# A nanobody against a bacterial STAS domain

The target is a bacterial STAS domain-containing protein. Its site combines hydrophobic and acidic side chains on helices and neighboring loops. The structures here are models, and every verdict on binding is a prediction drawn from them, with nothing measured.

Target sequence: MTMEFATEIVGEKGYIRVNGDLDSEASGEALRKAFNEIFDKGKRTVVLDLSGVQIINSYGIGKVLMCYKRLKAENGVLMVKPLQGFVKEAFELLMLDKLIQIAG

Starting nanobody, numbered sequentially rather than by an antibody scheme: DVQLVESGGGLVQPGGSLRLSCAASGFSISTYAMGWFRQAPGKEREFIGAISQLRGRTFYAVSVKGRFTISRDNSKNTLYLQMNSLRPEDTAVYYCAAAFLFSRRPDSYDYWGQGTLVTVSS

The nanobody's CDR2 loop lies against target Phe86, Glu89, Glu92 and Leu93. CDR3 reaches target Ile55, Asn57, Ala90 and Leu94, and its Arg104 forms salt bridges with target Asp21 and Asp23. Each variant is built on and compared with the current lead, initially this starting design.

## CDR2 and CDR3 across the site

What does D107R/S108A do in CDR3? The calculation disfavors it. Binder Asp107 only grazes target Tyr59, while binder Ser108 hydrogen-bonds to target Asn57, and neither new residue keeps a steady contact. The lost bond may matter, but so may the charge reversal.

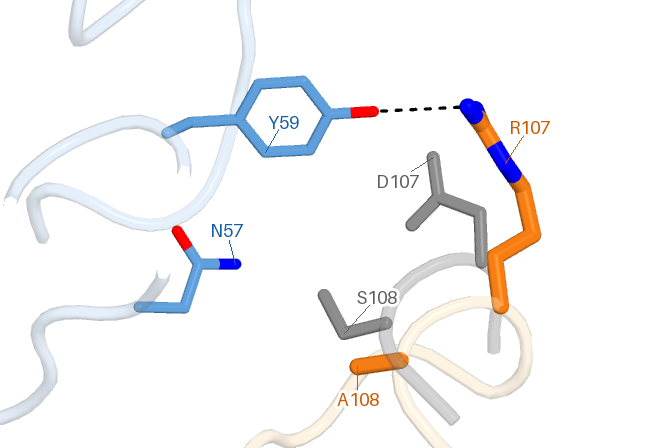
D107R/S108A, with old side chains in gray, new ones in orange, and target Asn57 and Tyr59 in blue. The close-ups each come from a single predicted structure, whose polar contacts are dashed; a bond that most other predictions lack is treated as absent in the text.

How does R57Y/L101V fare? It comes out behind in the prediction. Tyrosine still rests on target Gly85 and Phe86 but lacks arginine's salt bridge to target Glu89. The shorter valine only skims target Asn57, Ala90 and Leu94, where leucine packs. Either loss could be responsible.

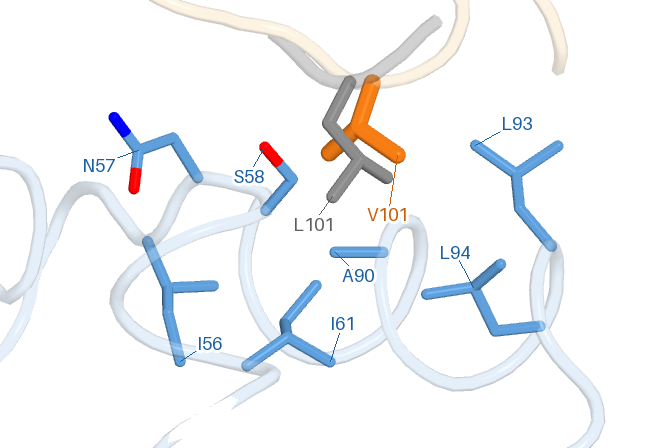
L101V near target Asn57, Ile61, Ala90 and Leu94.

What if L54R adds a positive charge to CDR2? This is expected to hurt. Binder Leu54 lies against target Glu89 and Leu93, whereas arginine keeps only the latter contact and finds no salt bridge despite the nearby acids.

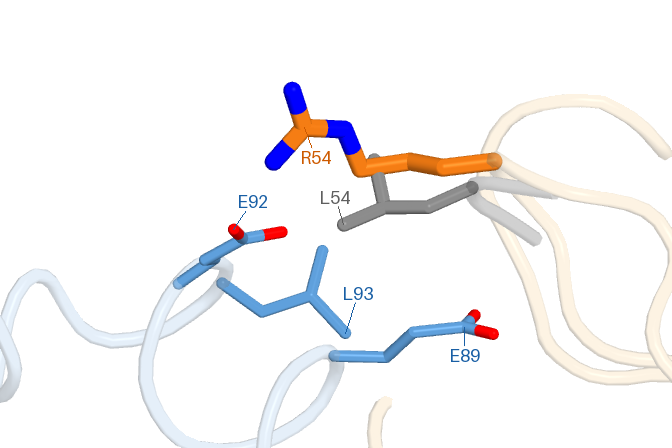
L54R beside target Glu89, Glu92 and Leu93.

What follows from L101S? It is predicted to destabilize the complex severely. Leucine's packing against target Asn57, Ala90 and Leu94 gives way to a model with no reliable placement of the nanobody. Serine is probably too small and polar for this largely hydrophobic patch.

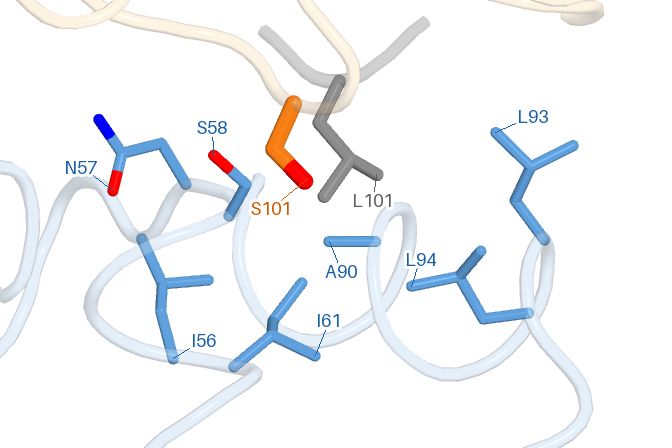
L101S with target Asn57, Ile61, Ala90 and Leu94.

Where does R55Y/S103G land? It is about level in the prediction and is not carried forward. Tyrosine trades arginine's salt bridge with target Glu92 for a hydrogen bond and packing, while glycine, like serine, scarcely meets the target. Target Glu89 gains hydrogen bonds from the CDR2 backbone but loses its salt bridge to binder Arg57, so gains and losses may cancel.

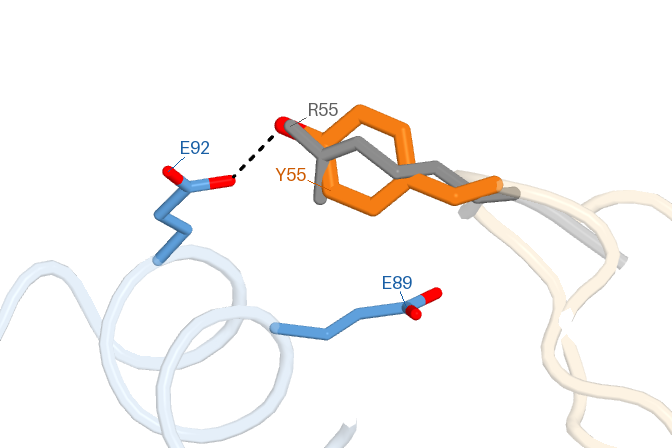
R55Y beside target Glu89 and Glu92.

What is the effect of R57P/S108T? The pair is strongly disfavored by the calculation. In the current lead, these positions supply a salt bridge to target Glu89 and a hydrogen bond to target Asn57; the variant's contacts are too uncertain to read. Proline removes the charge and restricts the backbone, though this variant alone cannot assign blame.

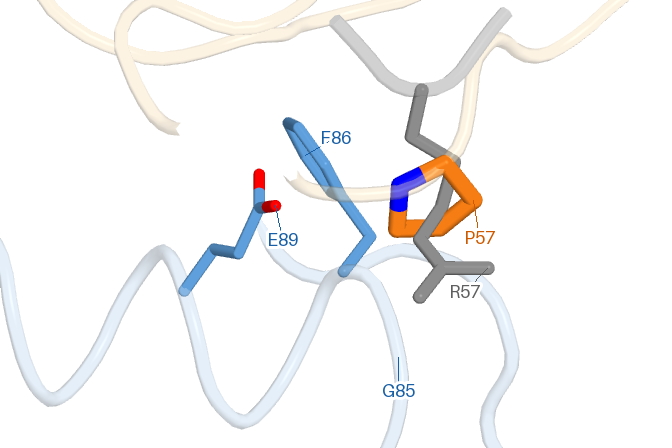
R57P near target Gly85, Phe86 and Glu89.

## CDR3 around target Asn57 and Tyr59

How does L101V behave alone? It underperforms by a wide margin in silico. No dependable arrangement emerges, suggesting that valine, although hydrophobic, lacks leucine's reach toward target Ala90 and Leu94. The contacts do not explain why the penalty is milder alongside R57Y.

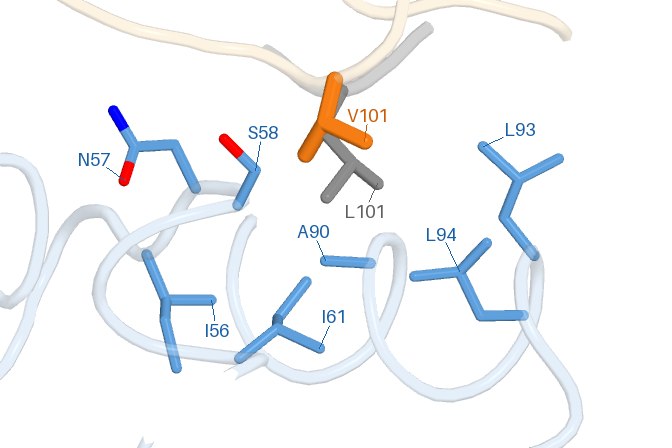
L101V with target Asn57, Ala90, Leu93 and Leu94.

And S108T alone? It is predicted to stabilize the complex and becomes the current lead. Serine's hydrogen bond to target Asn57 is exchanged for packing against target Tyr59, and binder Leu101 gains contact with target Ser58. Threonine's extra methyl group plausibly suits the aromatic ring. This also points to proline as the likely liability in R57P/S108T.

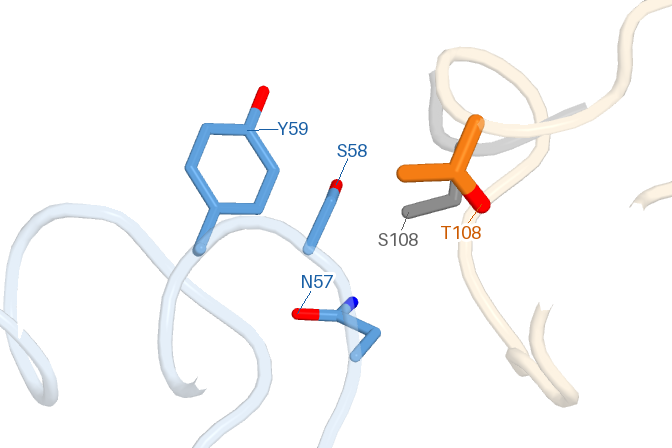
S108T beside target Asn57, Ser58 and Tyr59.

## The target's acidic helix and neighboring loops

What happens with L54H? The calculation disfavors it. In the current lead, binder Leu54 touches target Glu89 and Leu93, and its backbone hydrogen-bonds to that glutamate. Histidine holds no lasting contact, perhaps because its flat, polar ring fits poorly here.

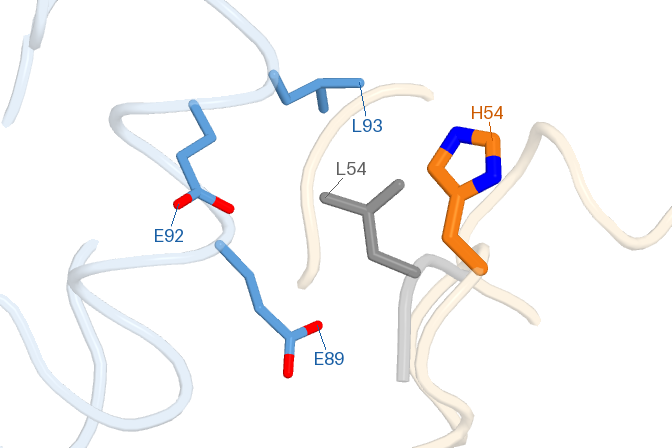
L54H near target Glu89, Glu92 and Leu93.

How does F59N/R105S compare? It comes out ahead in the prediction, and both replacements join S108T in the current lead. Asparagine retains phenylalanine's contact with target Phe86 but gives up target Gln54 and Ile55. Serine exchanges arginine's packing against target Ser24 and Tyr59 for a hydrogen bond to the backbone of target Asp23, and binder Ser103 settles against target Asn57. The smaller side chains may let the loops seat better, but this comparison cannot divide the credit.

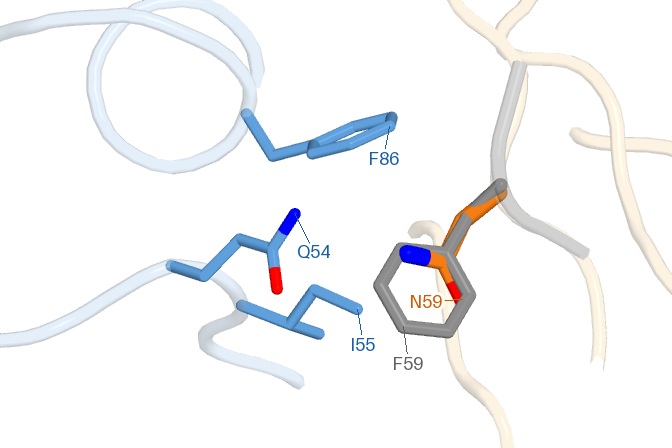
F59N with target Gln54, Ile55 and Phe86.

What about the neighboring rings of L54Y/R55H? They are expected to hurt. Tyrosine loses leucine's contacts with target Glu89 and Leu93. Histidine stays against target Glu89 but, being shorter than arginine and mostly neutral, is a poor partner for target Glu92, and that salt bridge disappears. Both losses may contribute.

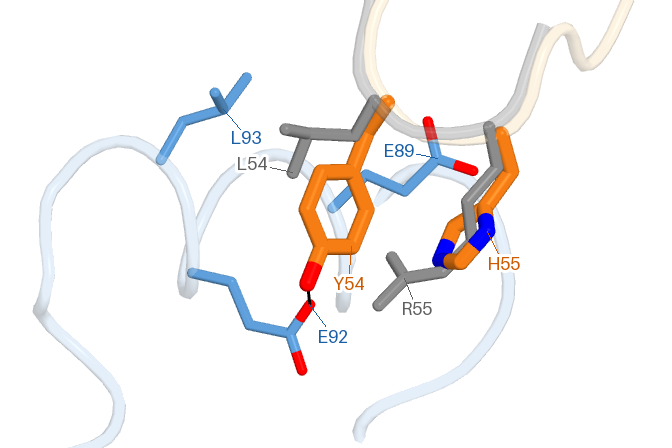
L54Y/R55H beside target Glu89, Glu92 and Leu93.

Where does L54K leave the design? It falls far behind in the prediction. Lysine merely brushes target Leu93 and loses leucine's contact with target Glu89. Together with the arginine, histidine and tyrosine variants, this suggests a preference for compact aliphatic packing.

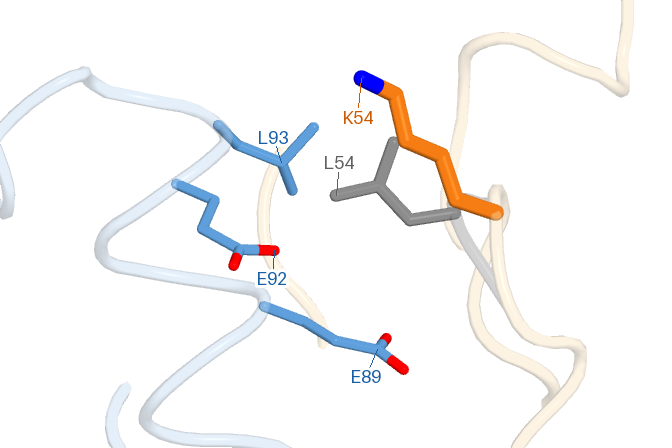
L54K with target Glu89, Glu92 and Leu93.

What does R55G do next door? It is predicted to destabilize the complex greatly. Arginine lies along target Glu89 and pairs with target Glu92, whereas the glycine variant cannot be placed with confidence. Removing the side chain probably costs these contacts and loosens the loop. The level outcome of R55Y/S103G suggests that charge itself is not essential.

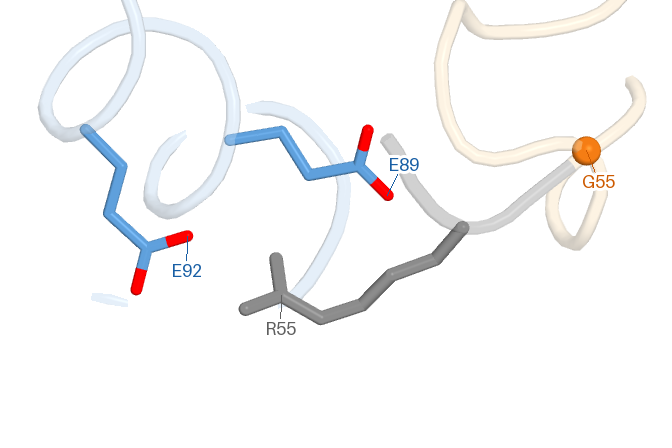
R55G laid onto the earlier design's pose, with target Glu89 and Glu92.

## Around target Phe86, Leu94 and Tyr59

What if N59F restores the original ring? The variant underperforms in silico. Phenylalanine regains target Gln54 and Ile55 while keeping target Phe86, so the contacts do not explain the result. The reversal does show that the calculation prefers asparagine here when binder Ser105 is present.

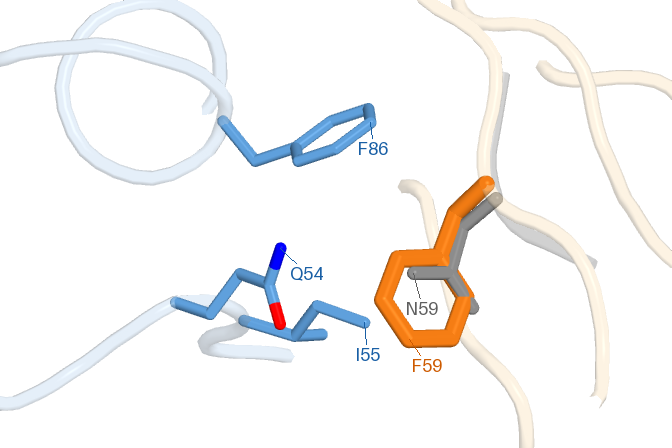
N59F near target Gln54, Ile55 and Phe86.

How does F102L/T108D turn out? It is disfavored by the calculation. Leucine keeps target Phe86 but loses target Ile55, and aspartate leaves target Tyr59 to hydrogen-bond with target Asn57. Binder Ser103 loses its hold on that asparagine, and binder Leu101 loses target Leu94. The new bond seemingly cannot offset the wider disturbance, which neither replacement can be singled out for.

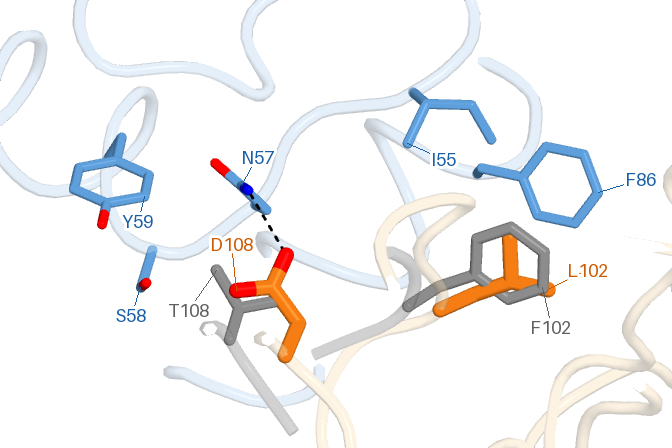
F102L/T108D with target Ile55, Asn57, Tyr59 and Phe86.

What comes of L101I/D107R? The pair is expected to hurt. Isoleucine keeps target Asn57 and Leu94 and adds target Leu93, but loses target Ser58, Ile61 and Ala90. Binder Asp107 hydrogen-bonds to and rests against target Tyr59 in the current lead, while arginine hardly reaches it. Either the altered branching or the lost bond could account for the outcome.

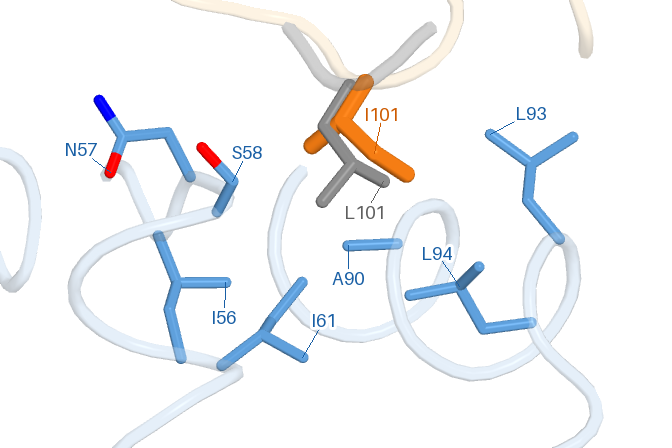
L101I among target Asn57, Ser58, Ile61, Ala90, Leu93 and Leu94.

## The interface as a whole

The best design carries F59N/R105S/S108T. It far outperforms the starting nanobody in silico, and its interface is predicted with moderate confidence.

Final sequence: DVQLVESGGGLVQPGGSLRLSCAASGFSISTYAMGWFRQAPGKEREFIGAISQLRGRTNYAVSVKGRFTISRDNSKNTLYLQMNSLRPEDTAVYYCAAAFLFSRSPDTYDYWGQGTLVTVSS

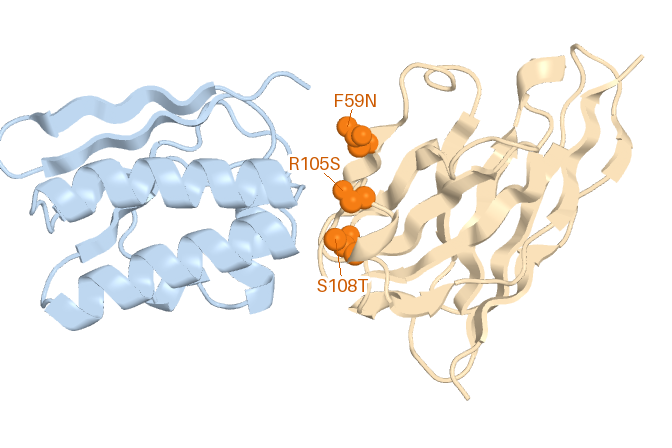
The final complex, with the target pale blue, the binder pale orange and the F59N/R105S/S108T side chains as orange spheres.

The predictions favor leucine at binder position 101, reaching target Ile61, Ala90 and Leu94, and at binder position 54, against target Glu89 and Leu93. Binder Phe102 covers target Ile55 and Phe86. Around this packing, binder Arg55 and Arg57 pair with target Glu92 and Glu89, and binder Arg104, never varied, meets target Asp21 and Asp23.

Elsewhere the calculation prefers modest polar side chains on the binder: Thr108 against target Tyr59, and Asn59 against target Phe86. Binder Ser105 bonds to the backbone of target Asp23, though its separate contribution is untested.

The predictions argue against shortening binder Leu101, putting positive charges or rings at binder position 54, and placing glycine at binder position 55 or, probably, proline at 57. On this target, a close fit appears to matter more than extra bulk or a charge that is merely near its opposite.